Client: The target is the bacterial thiamine biosynthesis protein ThiS: MNAKTIGIILNGSEIHLKSNSLKELIDSLNLSEARFAVEINREIVPKSQIDNYTLNDKDEVEIVIAVGGG

The starting antibody Fv, numbered sequentially along its heavy (HC) and light (LC) chains, is: VH: EVQLVQSGAEVKKPGASVKVSCKASGYTSNLYVIHWVRQAPGQGLEWIGGILTFIGIPYYRRKFQGRVTMTADTSTSTVYMELSSLRSEDTAVYYCARSDLSNSLRRGYFDYWGQGTLVTVSS VL: DVQVTQSPSSLSASVGDRVTITCRSSQSLTDSDGDNYLSWYLHKPGKAPQLLIYDASNRASGVPDRFSGSGSGTDFTLTISSLQPEDFATYYCLQSEYRPFTFGQGTKVEIK

Predicted complex (target, then binder):
Amino acid sequence: MNAKTIGIILNGSEIHLKSNSLKELIDSLNLSEARFAVEINREIVPKSQIDNYTLNDKDEVEIVIAVGGG
Amino acid sequence: EVQLVQSGAEVKKPGASVKVSCKASGYTSNLYVIHWVRQAPGQGLEWIGGILTFIGIPYYRRKFQGRVTMTADTSTSTVYMELSSLRSEDTAVYYCARSDLSNSLRRGYFDYWGQGTLVTVSS
Amino acid sequence: DVQVTQSPSSLSASVGDRVTITCRSSQSLTDSDGDNYLSWYLHKPGKAPQLLIYDASNRASGVPDRFSGSGSGTDFTLTISSLQPEDFATYYCLQSEYRPFTFGQGTKVEIK
């Protein structure tokens, strides 16, 4: 078994992830059909970069509802 | 101690809407989902959808898409489910239930339940 | 949608009997890490459902040890080793591996 466990802060709460993939985090929250924005360490991650984004241990991730059209 | 307290029973006419509240208390983490489950008379349990309370993003079973709206008010720790265009077959007891994501984001079992809200749709 | 079928739909049993309820899923509920996304609930009229078993085999807090769960893949079992008068209820399994989440149709257990 490959354990890729990392600890992150998600919307202010600590959680441990089985994978360092931001895509897998988003998929586990079932957000693929929703309009949302992601900030990691206070920097916006464009939706186009999510599929290939690798999280690091202790990353501060903020997921919010995206407002406005884009 | 975790509690989910729901709003009281409602009687509605076909075509109306109903909005049921679910107030959470006793939580130490914001990482949870509030699910809605209903039981019509003589029927089993039916999952309607859920809302990621810490983000405010809902997800709905397809059969309810377009008729159901779930919202979260984090200032009052209250989730709302509104069901519109009511039909007689929407008569049911509606439950809110929690899944706690703090140990696993894929957690899908409901450890705490509200007391239920009877919604009666009759002409 | 993943279909979940309970068996039997109802049963009558005496206090002290061993009761077994099965839950069969149209798709495997076991993920690549071996976690089972199947849970069991007890439901009495006029009361909220109560979690009994999560992850197929883990007893929820405060649930008596006469309740046990087993299984993996598509086949799961809830066992009540010695039925008590308070165990008269309808029992439901829930699959939560795939959206939409789906319950079994329920098993009504009547105490003779």

Consultant: All structures and binding outcomes here are predictions, with no measurements behind them.

Client: HC L31 rests against target L10, S13 and I15. What happens to binding with HC L31Y?

Consultant: Predicted binding drops sharply. No reliable pose emerges, so I can only infer that tyrosine is too bulky to sit comfortably there.

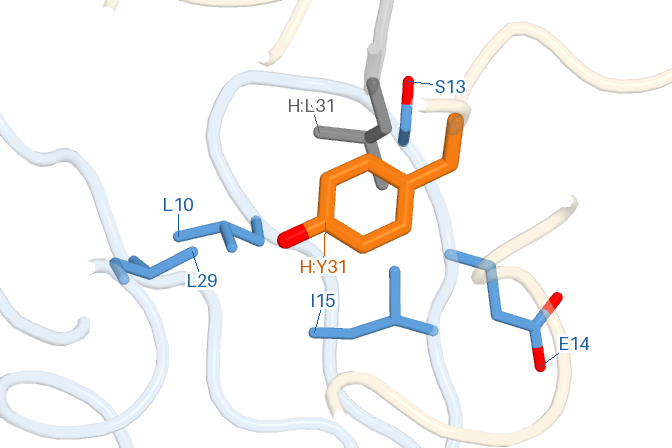
HC L31Y near target L10, S13 and I15, with the old side chain gray, the new one orange and target residues blue. In every panel, a dashed line is a polar contact in that particular model; some don't hold up in repeat predictions, and the text doesn't count them.

Client: What's the verdict on HC S102P? The serine grazes target E14 and I15.

Consultant: Unfavorable: weaker predicted binding. Proline skims target H16. New packing appears elsewhere on target L29, but HC N30 loses its hydrogen bond to target N11, and HC R107 nears the like-charged target K18. A stiffer loop may shift the whole fit.

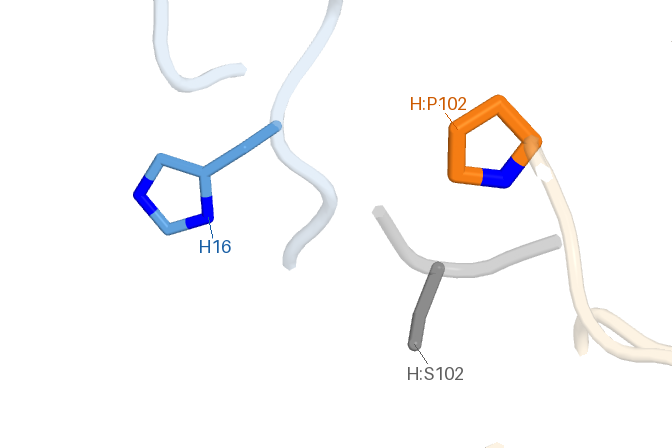
HC S102P beside target H16, with the old binder laid onto the new pose.

Client: HC L52 leans on target L29. Is complex formation favored or disfavored by HC L52N?

Consultant: Strongly disfavored in the prediction, with no dependable pose. A polar amide is probably a poor partner for that target leucine.

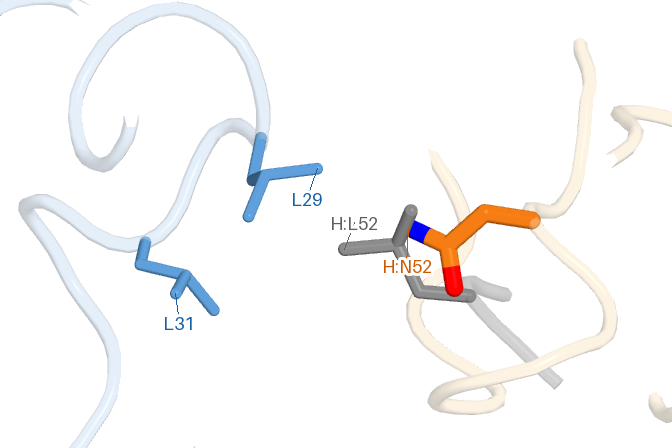
HC L52N near target L29 and L31.

Client: Is HC L52F+I55Q harmful or helpful? HC L52 meets target L29, while HC I55 covers target L31, I63 and V64.

Consultant: Very harmful, as modelled, and the pose is uncertain. Extra bulk at HC 52 or polarity at HC 55 could each upset this hydrophobic patch.

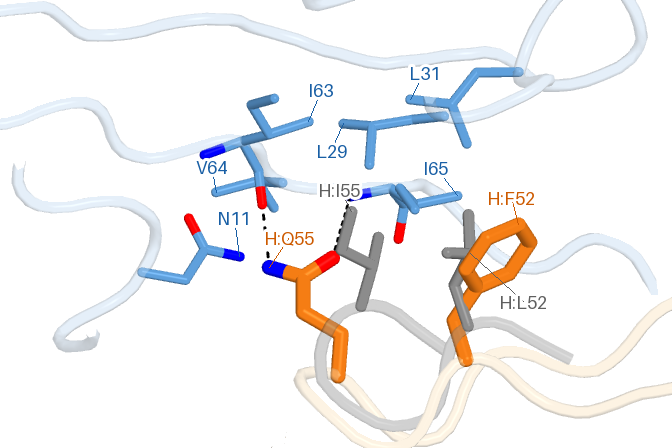
HC L52F+I55Q near target L29, L31, I63 and V64.

Client: Suppose HC G56D+LC D33Q were present. The glycine brushes target I65, and LC D33 forms a salt bridge with target K18. Would this mutant be a poorer binder?

Consultant: Yes, it is predicted to be poorer, so the start remains the running best. Without a trustworthy pose, I can't separate replacing a flexible glycine with a charge from losing the bridge.

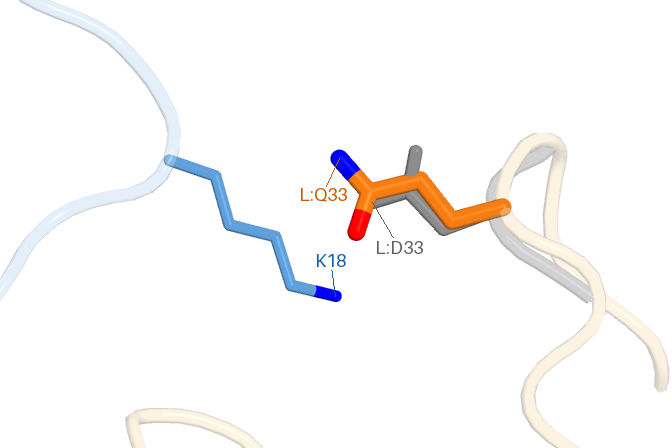
LC D33Q beside target K18, with the mutant laid onto the earlier design's pose.

Client: What happens to binding with HC I55L+L105P? HC I55 touches target L31, I63 and V64; HC L105 touches target I15, L17, L25 and S28.

Consultant: Predicted binding increases, making this the running best. HC L55 reaches target I65 in place of V64, HC P105 sits against target I15, L17 and S28, and HC S102 gains a backbone-to-backbone hydrogen bond with target H16. Proline may shape the loop for pairing with that strand, though neither swap can be credited alone.

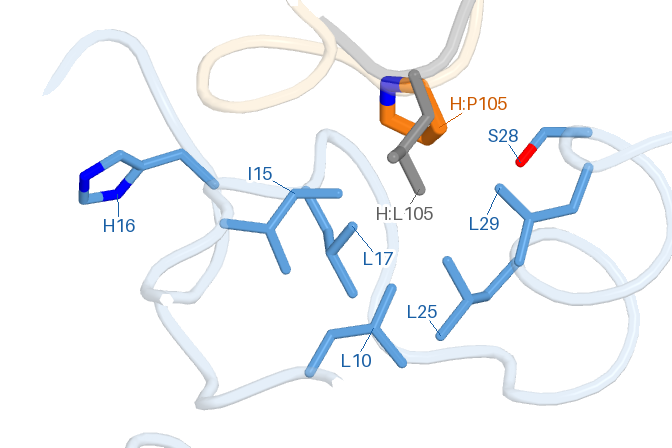
HC L105P among target I15, H16, L17, L25 and S28.

Client: LC R99 lies against target N30. What's the verdict on LC R99L?

Consultant: Indifferent: no real change in computed binding, so arginine stays. Leucine only grazes target N30, suggesting that contact contributes little.

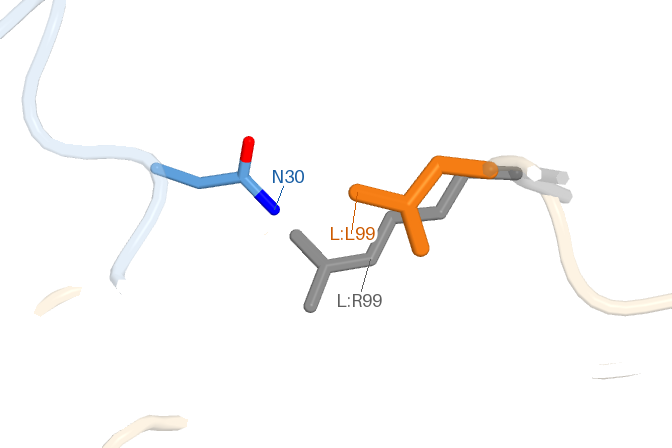
LC R99L beside target N30.

Client: HC F54 now contacts target L10 and N11. Does HC F54Y favor or disfavor the complex?

Consultant: The prediction heavily disfavors it and offers no convincing pose. Perhaps the added hydroxyl finds neither room nor a hydrogen-bond partner.

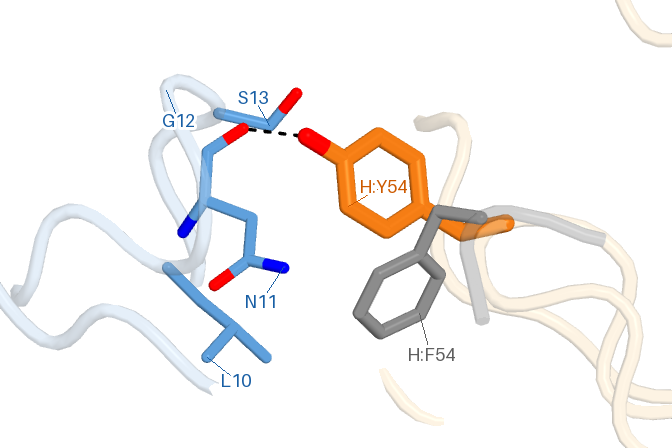
HC F54Y near target L10, N11, G12 and S13.

Client: Is HC S104N harmful or helpful? The serine just reaches target H16.

Consultant: Helpful, by prediction, and it joins the running best. Asparagine lightly touches target H16 and K18, contacts too faint to explain the gain.

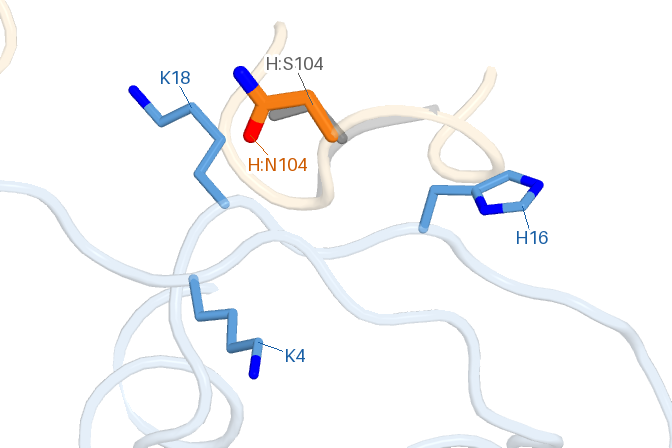
HC S104N near target K4, H16 and K18.

Client: HC N30 hydrogen-bonds to target S13 and the N11 backbone, and HC L31 covers target L10, S13 and I15. Would HC N30L+L31Y make a poorer binder?

Consultant: Yes, a far poorer one in the prediction. HC L30 loses those hydrogen bonds. The tyrosine keeps its position's packing and bonds to the target backbone at L10 and S13, but HC F54, L55 and P105 lose contact with target N11, I63 and I15, respectively. The missing bonds and the larger ring may both contribute.

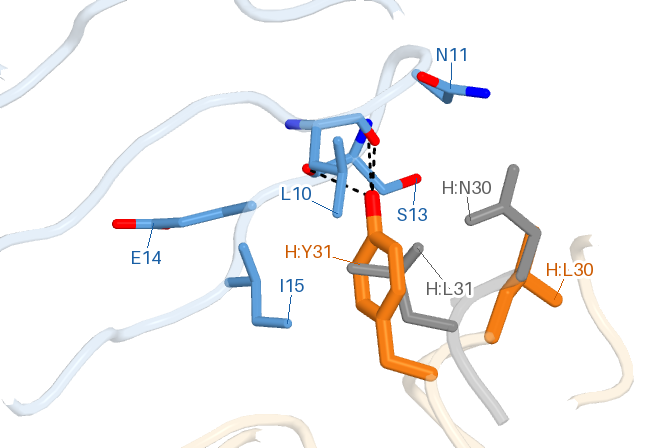
HC N30L+L31Y near target L10, N11, S13 and I15.

Client: What does HC L31I+L52N do to binding? The first leucine meets target L10, S13 and I15, the second target L29.

Consultant: Modelled binding falls steeply. Isoleucine misses target L10, asparagine hardly reaches target L29, and HC N30 loses its bond to target N11. HC L52N is damaging alone in the starting design, so the isoleucine's share is unclear.

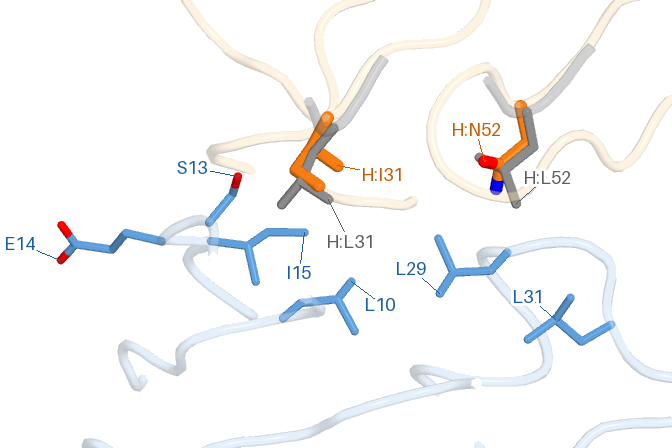
HC L31I+L52N near target L10, S13, I15 and L29.

Client: HC L55 nestles against target L31, I63 and I65. Your verdict on HC L55H?

Consultant: Unfavorable: much weaker expected binding. Histidine hydrogen-bonds to the backbone of target L29 but gives up target I63, while HC P105 loses target L25. A polar ring seems ill suited to this greasy surface, even with the new bond.

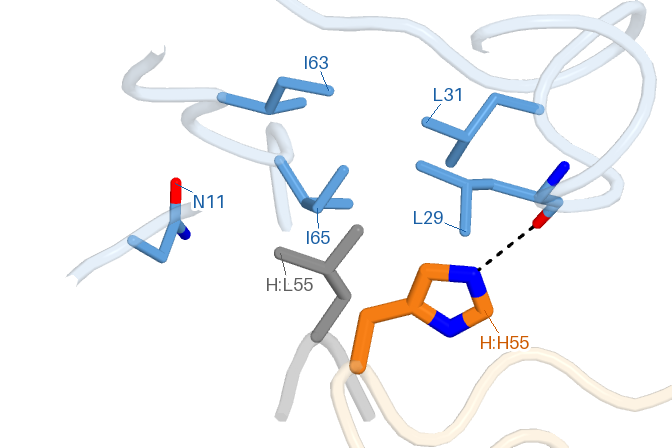
HC L55H among target L29, L31, I63 and I65.

Client: HC P105 contacts target I15, L17, L25 and S28, and LC R99 meets target N30. Is complex formation favored by HC P105T+LC R99G?

Consultant: It is computed to be strongly disfavored. Threonine keeps target I15 and hydrogen-bonds to target S28 but loses L17 and L25; glycine makes no lasting contact. Since LC 99 tolerates leucine, I suspect the loss of proline's packing, although glycine could also loosen its own loop.

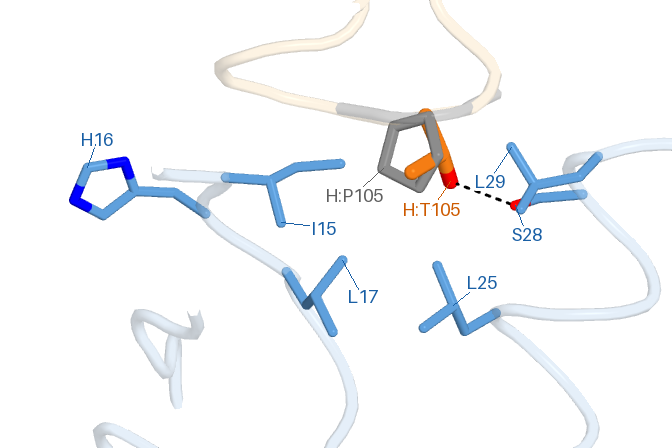
HC P105T among target I15, L17, L25 and S28.

Client: HC I57 rests on target L31 and I65. Does HC I57Y harm or help the complex?

Consultant: It is predicted to help and enters the running best. Tyrosine keeps those contacts and also reaches target A34, probably because its ring spans more of the hydrophobic surface.

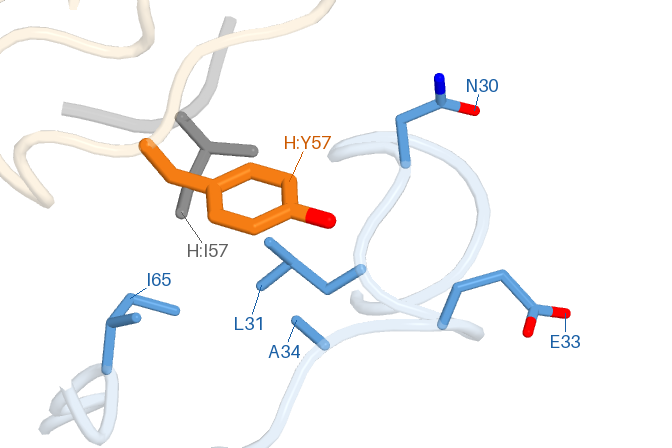
HC I57Y near target L31, A34 and I65.

Client: Suppose HC Y57G replaced that ring, which covers target L31, A34 and I65. Would the binder be poorer?

Consultant: Yes, far poorer, as modelled. Glycine merely brushes target I65, and HC N30 loses its bond to target N11. New packing of HC Y59 against target N30 apparently can't make up for the missing side chain.

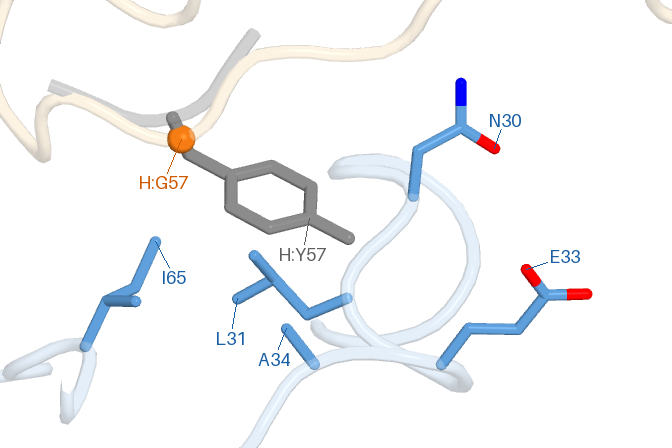
HC Y57G near target L31, A34 and I65.

Client: LC D33 pairs with the charge of target K18. What happens to binding with LC D33Q alone?

Consultant: Predicted binding stays about level, so aspartate remains. Glutamine scarcely touches target K18, and LC D31 loses its bridge to that lysine too. These bridges seem dispensable, which points to HC G56D as the liability in the earlier pair, though the background differs.

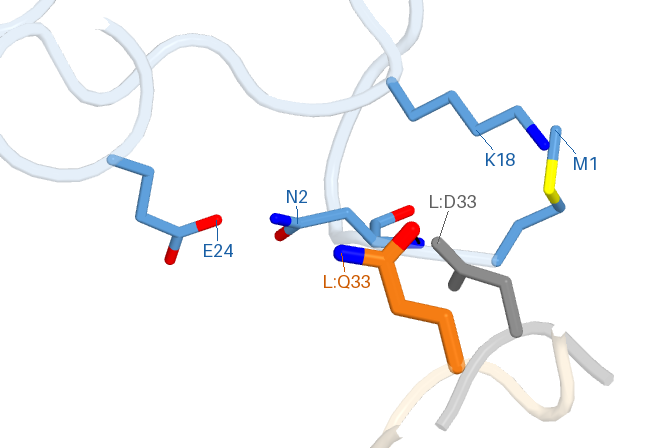
LC D33Q near target M1, N2, K18 and E24.

Client: Which design is best overall?

Consultant: HC I55L+I57Y+S104N+L105P, predicted to bind far better than the start, with a confidently modelled interface: VH: EVQLVQSGAEVKKPGASVKVSCKASGYTSNLYVIHWVRQAPGQGLEWIGGILTFLGYPYYRRKFQGRVTMTADTSTSTVYMELSSLRSEDTAVYYCARSDLSNNPRRGYFDYWGQGTLVTVSS VL: DVQVTQSPSSLSASVGDRVTITCRSSQSLTDSDGDNYLSWYLHKPGKAPQLLIYDASNRASGVPDRFSGSGSGTDFTLTISSLQPEDFATYYCLQSEYRPFTFGQGTKVEIK

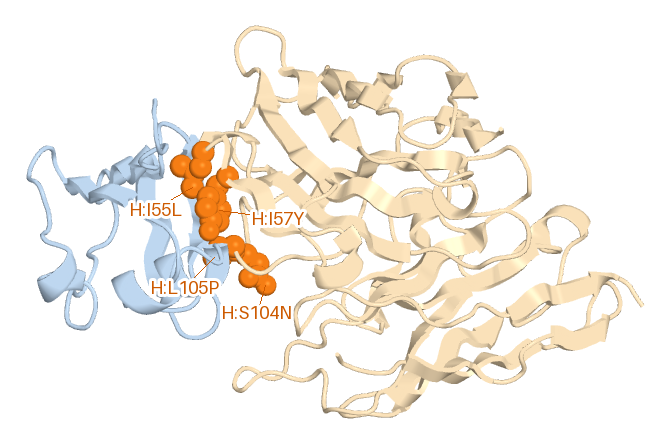
The final complex, with the target pale blue, the binder pale orange and side chains that differ from the start as orange spheres.

Client: What does this target want from a binder?

Consultant: The predictions favor closely fitted hydrophobic packing: HC L31 and F54 around target L10, HC L52 on target L29, HC L55 and Y57 across target L31, A34, I63 and I65, and HC P105 against target I15, L17 and L25. The favored design also has asparagine at HC 104, with hydrogen bonds from HC N30 to target N11 and S13 and from HC S102 and N103 to target H16. LC 33 and 99 each tolerate losing their charge.

The predictions argue against polar side chains at HC 52 and 55, tyrosine at HC 31 and 54, proline at HC 102, glycine at HC 57 and, less certainly, aspartate at HC 56 and threonine at HC 105.